# Design review: a minibinder against a histidine phosphatase family protein

The most distinctive residue at this site is a histidine, the one that gives histidine phosphatases their name. It lies in a loop near the start of the target chain, between an arginine and an alanine, and a 63-residue helical minibinder is docked around it.

Target sequence: MKTLYLVRHAKSDWDDPALDDHERPLNERGRRDAPAMGRRLAERGAAPALIVTSTAIRARTTADALAAELGIPDDRFLVEPRLYAASGRSILAIAADLPRSVDSAMLVGHNPGMSDALVELIGGSGDGGEAGDAGDLPTCAVAECTVDVDDWSELIEGSGRLVRLDTPRRGE

Starting binder sequence: SEFERIVKETKKAMEKEAKKKGVKLPITDKLVESKLKEYMKNNPEPVTVKQFSRWLKEALFGD

Here is the predicted structure of the unmutated complex.
């Protein structure tokens, strides 16, 4: 069994129009939400063996805050350029390339790809209910999924289960 | 071409979104073309206007 965490980066800053998109940082809310989410995940015993993040600063900063709170060492923290601008299919392809020996991984990236990857992984049956926001992840959302496979290369559409969806509090 | 069609249709959608959000971002052909090339580099499947537009809205406006 493999565990996959799909994470949309925390809220970003739009105040400096001179910045390239890769350099656009988290805003004040994002800088607060990312470490708070890391603490919530650590408190409930989330333990990804590997964090993989997009090259964009807002994704890396989110991933850094999560890694700090989860105790992820630098050699378990990877930057993956393919996560920037990744479609849902591409995100799942990146997951399928993970080593067989890795049993859990956290991917930090962007919408709409992260939301699409989640829907594709669990079979597109998120019609609402408790997991009703599966198709539209808010910033800093963490979707924990399990897939009953021995190798990441065995991932197929609809093979996953959404175990838990963590989001920042509404109105922040 | 299909590339040119995607650029044209996506540019129109981004201009509408910029107006809706009150954002003074020039949406040029060069900007959209550059972003489409970047998107295609990271996504090997055939690109649709819908998929590319959804991504570009996020990249330009954080939607």
């Amino acid at each position: 069994m493999k565990t996959l965490y799909l994470v949309r980066h925390a809220k970003s800053d739009w105040d400096d129009p001179a910045l390239d998109d890769h350099e656009r940082p988290l805003n004040e809310r994002g800088r607060r939400d990312a470490p708070a989410m890391g603490r919530r995940l650590a408190e409930r015993g989330a333990a990804p063996a590997l964090i993989v993040t997009s090259t964009a600063i807002r994704a890396r900063t989110t991933a850094d805050a999560l890694a700090a709170e989860l105790g992820i060492p630098d050699d378990r923290f990877l930057v993956e350029p393919r996560l920037y601008a990744a479609s849902g299919r591409s995100i799942l392809a990146i997951a399928a390339d993970l080593p067989r020996s890795v049993d859990s991984a956290m991917l930090v990236g962007h919408n709409p790809g992260m939301s699409d990857a989640l829907v594709e992984l669990i079979g597109g049956s998120g019609d609402g209910g408790e997991a009703g926001d599966a198709g539209d992840l808010p910033t800093c959302a963490v979707a924990e999924c399990t897939v009953d496979v021995d190798d990441w290369s065995e991932l197929i559409e609809g093979s996953g289960r959404l175990v838990r969806l963590d989001t920042p509090r509404r109105g922040e | 071409s299909e590339f040119e069609r995607i650029v044209k249709e996506t540019k129109k959608a981004m201009e509408k979104e910029a107006k809706k959000k009150g954002v003074k971002l020039p949406i040029t052909d060069k900007l959209v073309e550059s972003k489409l090339k970047e998107y295609m580099k990271n996504n090997p499947e055939p690109v649709t206007v819908k998929q590319f537009s959804r991504w570009l809205k996020e990249a330009l406006f954080g939607d």

That histidine is the target's His9. Around it, the target offers charged residues (Arg8, Lys11, Asp20, Asp21, Asp116), a segment from Pro81 to Ser90 with Tyr84 in its middle, and a patch at Asn111 and Pro112. The starting binder met this surface with its second and third helices and the loop between them. Its Asn42 and Asn43 hydrogen-bonded to the target's Tyr84 to Ser90 stretch, its Trp55 packed against Tyr84, Ala85 and Pro112, and its Arg54 and Glu58 formed salt bridges with Asp116 and Arg8.

Structures and binding effects alike were computed, by a structure prediction model that scored the interface; nothing here was measured.

## E58A

This candidate changed Glu58, in the binder's third helix. The glutamate formed a salt bridge with the target's Arg8 and packed on its Asn111.

The E58A change seems to hurt predicted binding, so the starting design remained the current lead. Ala58 made only slight contact with the target's Arg24, Asn111 and Pro112. The likely reason is charge: alanine cannot pair with Arg8.

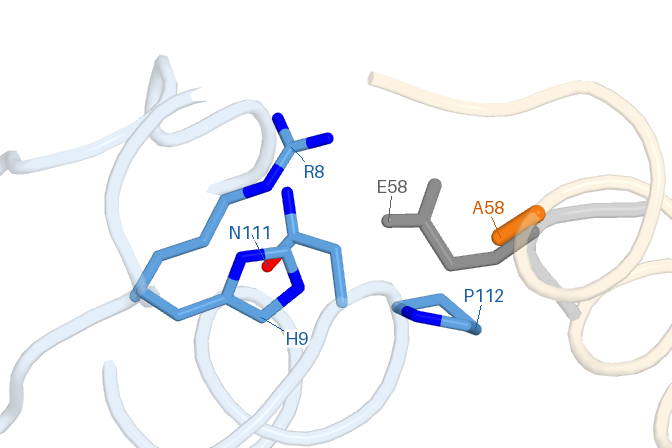
Close-up of E58A, with the old side chain in gray, the new one in orange and the target's Arg8, His9, Asn111 and Pro112 in blue. Here and below, any dashes link polar atoms that lie close in one sampled model; some don't hold up in repeat predictions, and the text doesn't count them.

## N42E + E58R

Two substitutions came together here. Asn42, at the end of the binder's second helix, hydrogen-bonded through its side chain to the backbone of the target's Tyr84 and through its own backbone to Ser90. Glu58 still held Arg8.

Carrying N42E + E58R, the complex with the target appears far less stable than the current lead, by prediction, and the candidate was dropped. The model gave no trustworthy placement for either new residue. Arginine at 58 would put like charge near the target's Arg8, a plausible problem, but the two effects cannot be separated.

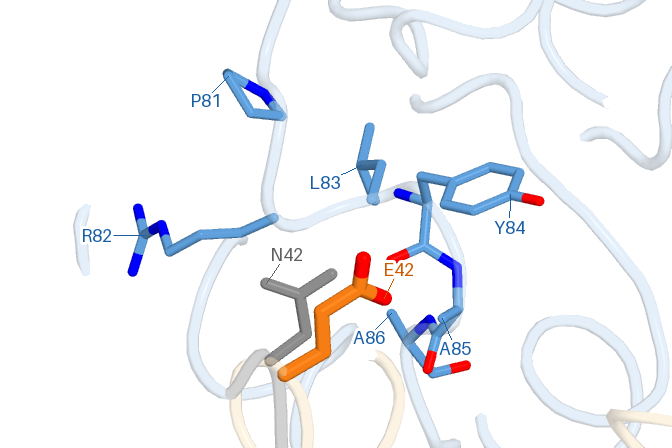
Close-up of N42E laid onto the earlier design's pose, with the target's Pro81, Arg82, Leu83, Tyr84, Ala85 and Ala86.

## A13L + E38Y

Ala13, in the binder's first helix, had no steady contact with the target. Glu38, in the second helix, packed on the target's Tyr84.

Bearing the A13L + E38Y substitutions, the binder is predicted to bind the target more strongly, and it became the current lead. Tyr38 packed on both His22 and Tyr84 of the target, while the binder's Asn42 gained a hydrogen bond to the backbone of Pro81. Leu13 still touched nothing steadily. An aromatic ring probably suits the target's Tyr84 better than a charged carboxylate, though the pair was not tested apart.

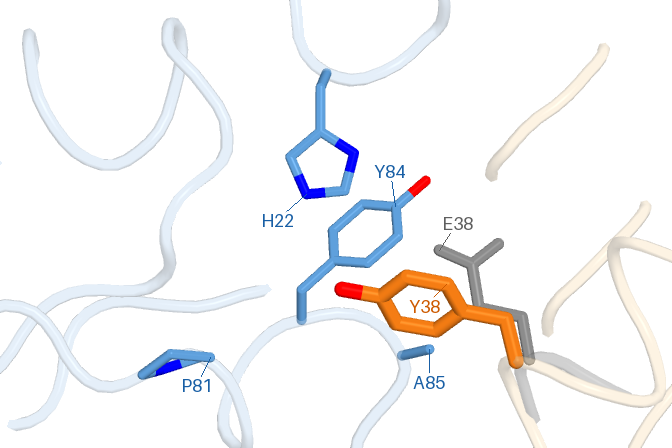
Close-up of E38Y, with the target's His22, Pro81, Tyr84 and Ala85.

## N42D + D63G

Asn42 now hydrogen-bonded to the backbone of the target's Pro81 and Tyr84, and its own backbone still reached Ser90. Asp63, the binder's final residue, made backbone hydrogen bonds to the target's Ser12.

The N42D + D63G change seems to hurt predicted binding badly, and the lead was kept. Neither new residue could be placed with confidence, so the lost contacts cannot be itemized. Aspartate is close to asparagine in size but negatively charged, which may be unwelcome here; the share owed to D63G is unknown.

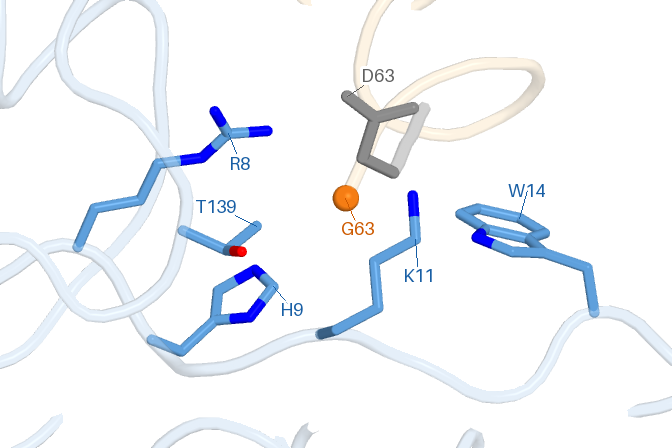
Close-up of D63G, with the target's Arg8, His9, Lys11, Trp14 and Thr139.

## K16A

Lys16 sits in the binder's first helix and had no steady contact with the target.

Carrying K16A, the complex with the target appears about as stable as the current lead in the model, which was left unchanged. Ala16 touched nothing steadily either. The simplest inference is that this position lies outside the working interface.

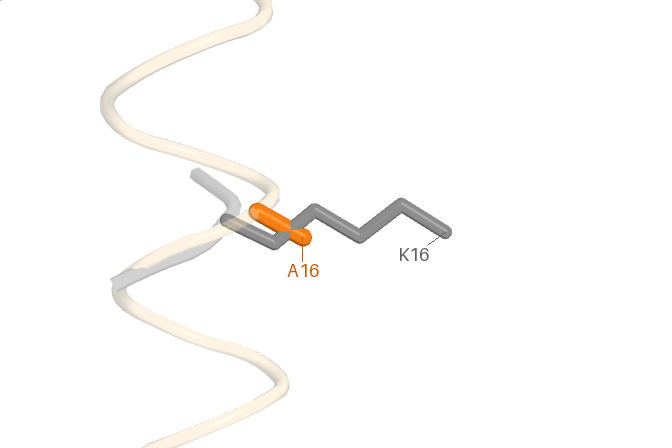
Close-up of K16A, where no target residue is close enough to be drawn.

## Y38I

This candidate returned to position 38, where the lead's tyrosine packed on the target's His22 and Tyr84.

Bearing the Y38I substitution, the binder is predicted to bind the target far more strongly, and it replaced the current lead. Ile38 packed on Tyr84 alone, giving up His22. Elsewhere, the binder's Lys35 gained a salt bridge with the target's Asp20 and a hydrogen bond to Tyr84, and its Ala59 came to pack on Asp21. A smaller, wholly nonpolar side chain may let the neighboring residues settle closer.

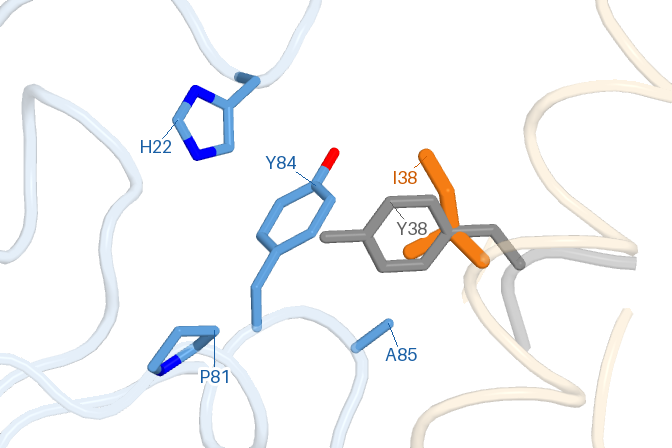
Close-up of Y38I, with the target's His22, Pro81, Tyr84 and Ala85.

## Y39H + E45F

Tyr39, in the second helix, made slight contact with the target's Ala85 and Ser87. Glu45, in the loop after it, lightly touched Arg89.

The Y39H + E45F change seems to hurt predicted binding, and the lead stood. There were gains: His39 hydrogen-bonded to the backbone of Ala85, Phe45 packed on Arg89, Ser90 and Ala93, and the binder's Gln51 packed on Ser87. Against them, Lys35 lost its hydrogen bond to Tyr84, Asn42 its backbone bond to Ser90, and Asn43 its packing on Ser87. The new contacts probably did not repay those losses; which substitution caused them is unclear.

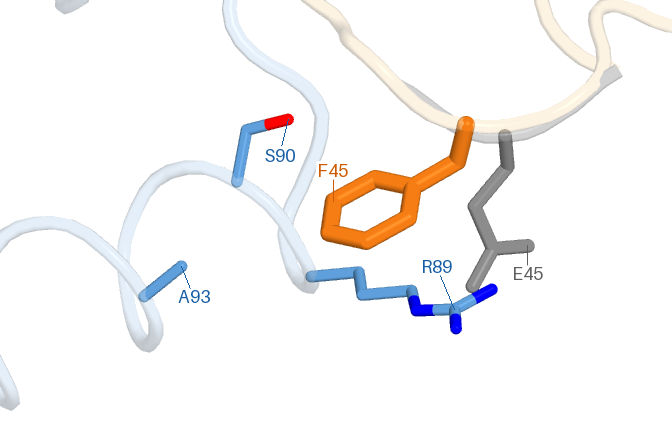
Close-up of E45F, with the target's Arg89, Ser90 and Ala93.

## A59G

Ala59, in the third helix, packed on the target's Asp21 and made a backbone hydrogen bond to Arg24.

Carrying A59G, the complex with the target appears far less stable than the current lead, as modelled, and the alanine was retained. Gly59 only grazed the target's Trp14, Asp21 and Arg24. Lys35 also lost its hydrogen bond to Tyr84, and Asn42 its contacts with Pro81 and Arg82. Glycine lacks even alanine's small side chain, which may explain the lost packing, though hardly the whole drop.

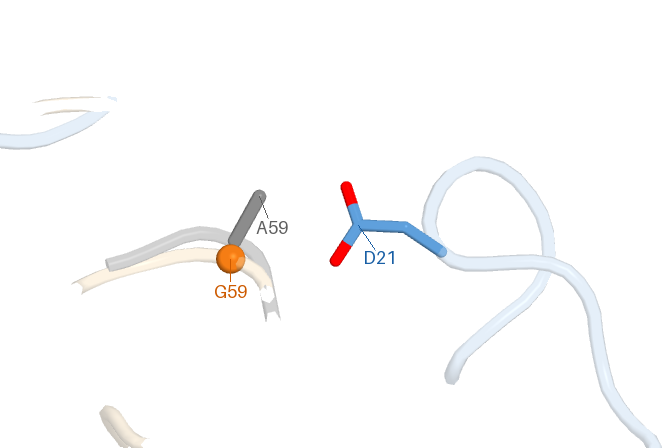
Close-up of A59G, with the target's Asp21.

## W55V + E58V

Both residues lie in the third helix. Trp55 packed on the target's Tyr84, Ala85 and Pro112; Glu58 paired with Arg8 and packed on Asn111.

Bearing the W55V + E58V substitutions, the binder is predicted to bind the target far less strongly, and the lead did not change. Val55 kept only Pro112, while Val58 packed on Asn111 and Pro112 without the salt bridge. Lys35 switched from Asp20 to Asp21, and Ala59 lost its packing on Asp21. Valine offers neither tryptophan's broad ring nor glutamate's charge, so both losses may count.

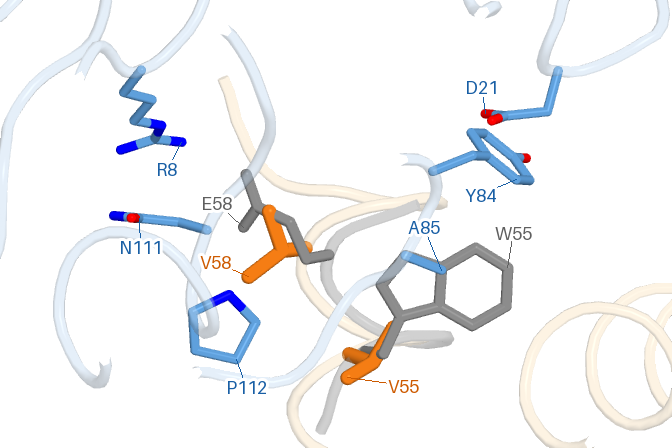
Close-up of E58V and W55V, with the target's Arg8, Asp21, Tyr84, Ala85, Asn111 and Pro112.

## K35R

Lys35, in the second helix, formed a salt bridge with the target's Asp20 and a hydrogen bond to Tyr84.

The K35R change seems to hurt predicted binding, and lysine stayed in the lead. Arg35 made only faint contact with Asp21 and Tyr84. Asn42 lost its contacts with Pro81 and Arg82, and Ala59 its packing on Asp21. Since both side chains are positive, charge alone does not appear to be enough; arginine's larger head group may fit poorly.

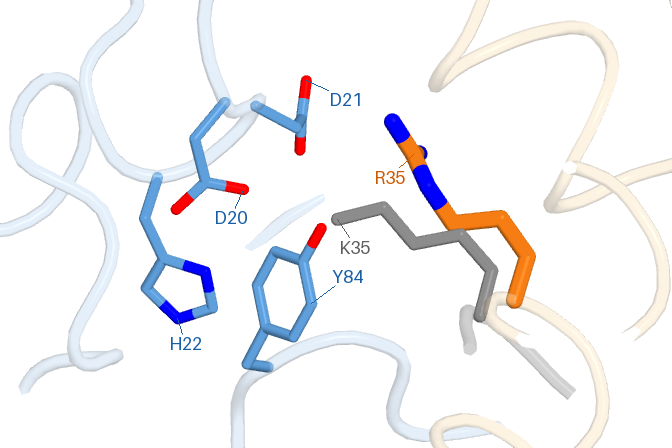
Close-up of K35R, with the target's Asp20, Asp21, His22 and Tyr84.

## E45Y

Glu45, in the loop, was again the residue changed, this time alone. It lightly touched the target's Arg89.

Carrying E45Y, the complex with the target appears about as stable as the current lead, by prediction, and the glutamate was kept. Tyr45 packed on Arg89 and Ser90, but Lys35 lost its hydrogen bond to Tyr84. The larger aromatic surface may have been offset by that loss.

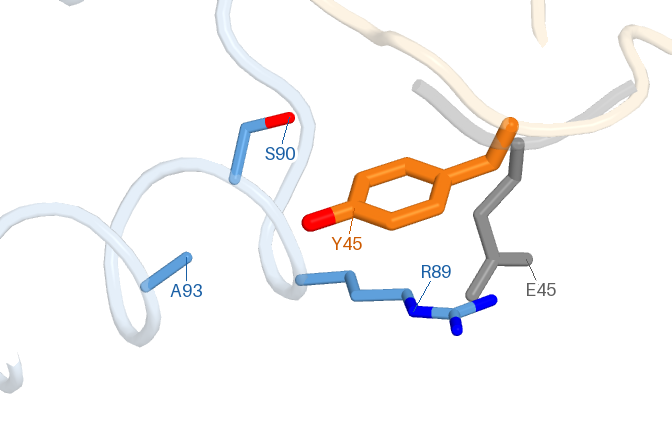
Close-up of E45Y, with the target's Arg89, Ser90 and Ala93.

## G62F

Gly62, in the binder's closing loop, made a backbone hydrogen bond to the target's Trp14.

Bearing the G62F substitution, the binder is predicted to bind the target far less strongly, and the lead was unaltered. Phe62 made its backbone hydrogen bond to Arg8 instead. Asp63 gained contacts with His9 and Glu58 packed on Pro112, but Lys35 lost its salt bridge with Asp20 and Ala59 its packing on Asp21. A bulky ring probably forced the chain end to shift.

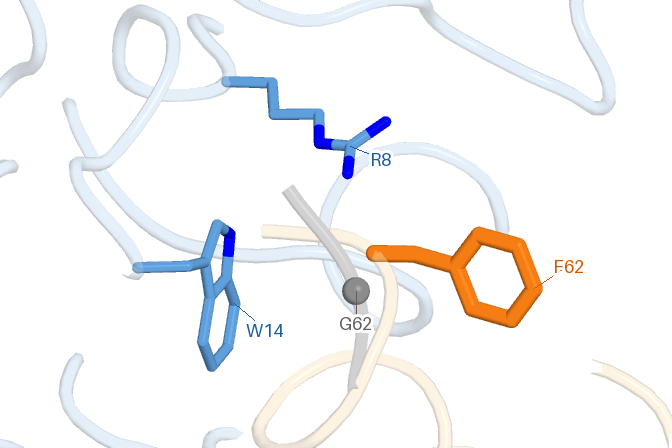
Close-up of G62F, with the target's Arg8 and Trp14.

## N43M

Asn43, in the loop after the second helix, hydrogen-bonded to the backbone of the target's Ala85 and Ser87 and also to Ser87 and Ser90. It packed on Ala86 and Ser87 as well.

The N43M change seems to hurt predicted binding badly, so asparagine remained. Met43 had no reliable placement. Its side chain lacks the amide of asparagine, which probably costs the hydrogen bonds.

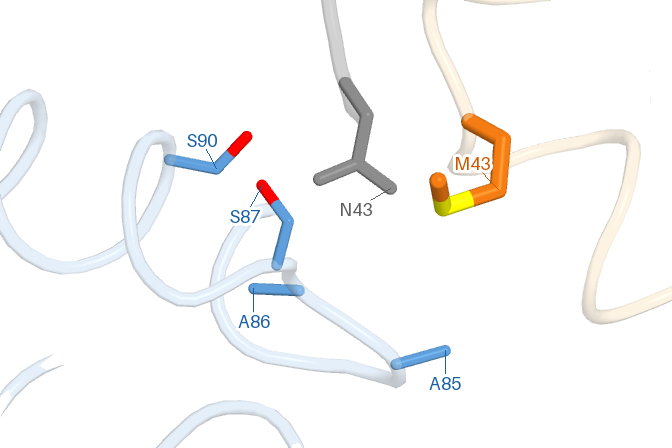
Close-up of N43M, with the target's Ala85, Ala86, Ser87 and Ser90.

## N43L

The same asparagine, with the same contacts to the target's Ala85 to Ser90 stretch, was changed to leucine.

Carrying N43L, the complex with the target appears far less stable than the current lead in the model, which was retained. Leu43 could not be placed reliably either. As with methionine, a nonpolar side chain cannot replace the amide's hydrogen bonding.

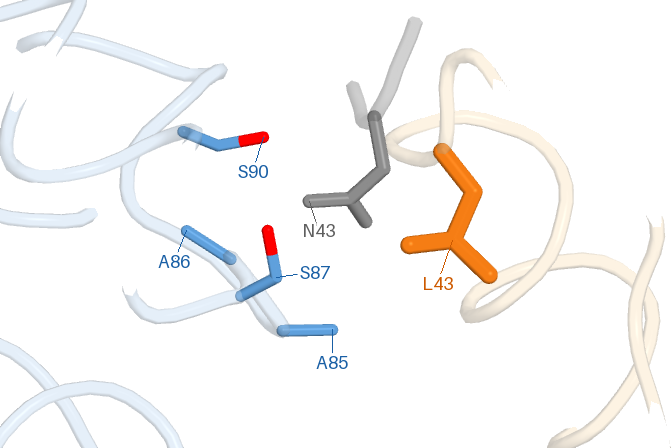
Close-up of N43L, with the target's Ala85, Ala86, Ser87 and Ser90.

## V49A + E58D

Val49, in the third helix, had no steady contact with the target. Glu58 held Arg8 and packed on Asn111.

Bearing the V49A + E58D substitutions, the binder is predicted to bind the target with about unchanged strength, and the lead was not replaced. Asp58 kept both the salt bridge and the packing. Tyr39 gained packing on Ala85, while Ala59 lost Asp21. Retaining the negative charge at 58 is the likeliest reason so little changed.

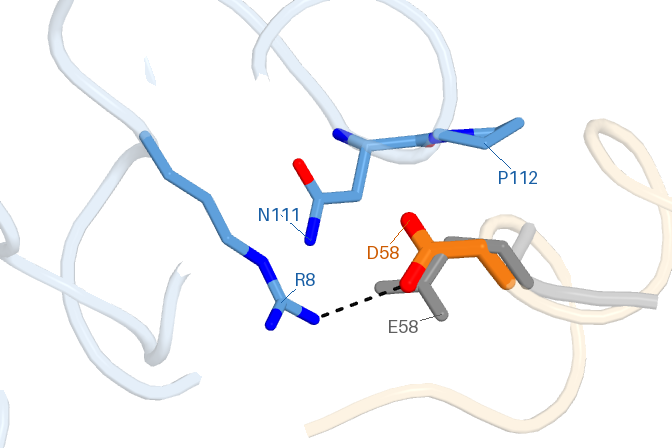
Close-up of E58D, with the target's Arg8, Asn111 and Pro112.

## R54I + F61P

Arg54, in the third helix, packed on the target's Pro112 and formed a salt bridge with Asp116. Phe61, near that helix's end, lightly touched Trp14.

The R54I + F61P change seems to hurt predicted binding badly, and the candidate was set aside. Neither new residue was placed with confidence. Isoleucine cannot pair with Asp116, and proline tends to disrupt helices; either could contribute.

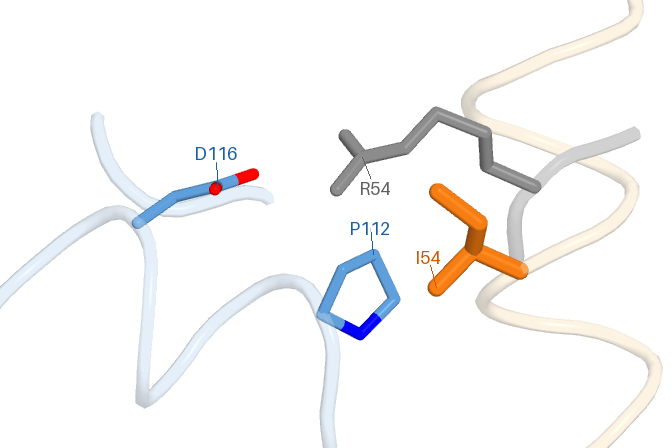
Close-up of R54I, with the target's Pro112 and Asp116.

## The best design

The best design overall was the Y38I candidate, which also carries A13L. It is predicted to bind far more strongly than the starting design.

Final binder sequence: SEFERIVKETKKLMEKEAKKKGVKLPITDKLVESKLKIYMKNNPEPVTVKQFSRWLKEALFGD

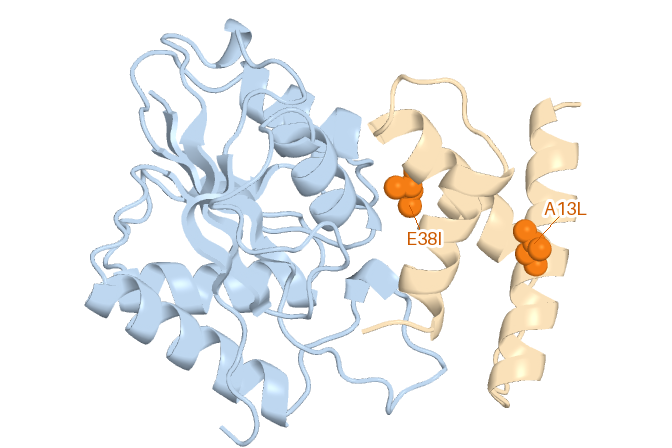
The whole final complex, with the target in pale blue, the binder in pale orange and the side chains that differ from the start as orange spheres.

## What this target wants from a binder

The predictions favor a nonpolar side chain at binder position 38, facing the target's Tyr84. Isoleucine was preferred to tyrosine, and tyrosine, tested alongside A13L, to glutamate. Nearby, lysine at 35 is favored for the target's Asp20 and Tyr84; arginine was not an equal substitute.

At 43, the predictions favor asparagine for the polar Ala85 to Ser90 stretch, and nonpolar replacements are best avoided. Asparagine at 42 also looks valuable, although both acidic replacements were tested alongside other changes.

On the third helix, position 58 calls for an acid to meet the target's Arg8: aspartate appeared tolerable, alanine did not. Tryptophan at 55 and arginine at 54 make sensible contacts with the Pro112 patch, but their individual worth was never isolated. Small residues look important where the chain runs close to the target: alanine at 59, where glycine was too little, and glycine at 62, where phenylalanine was too much.

Position 16 seems free to vary. At 45, added aromatic contact brought no predicted gain, a reminder that a new contact helps only if the surrounding ones survive.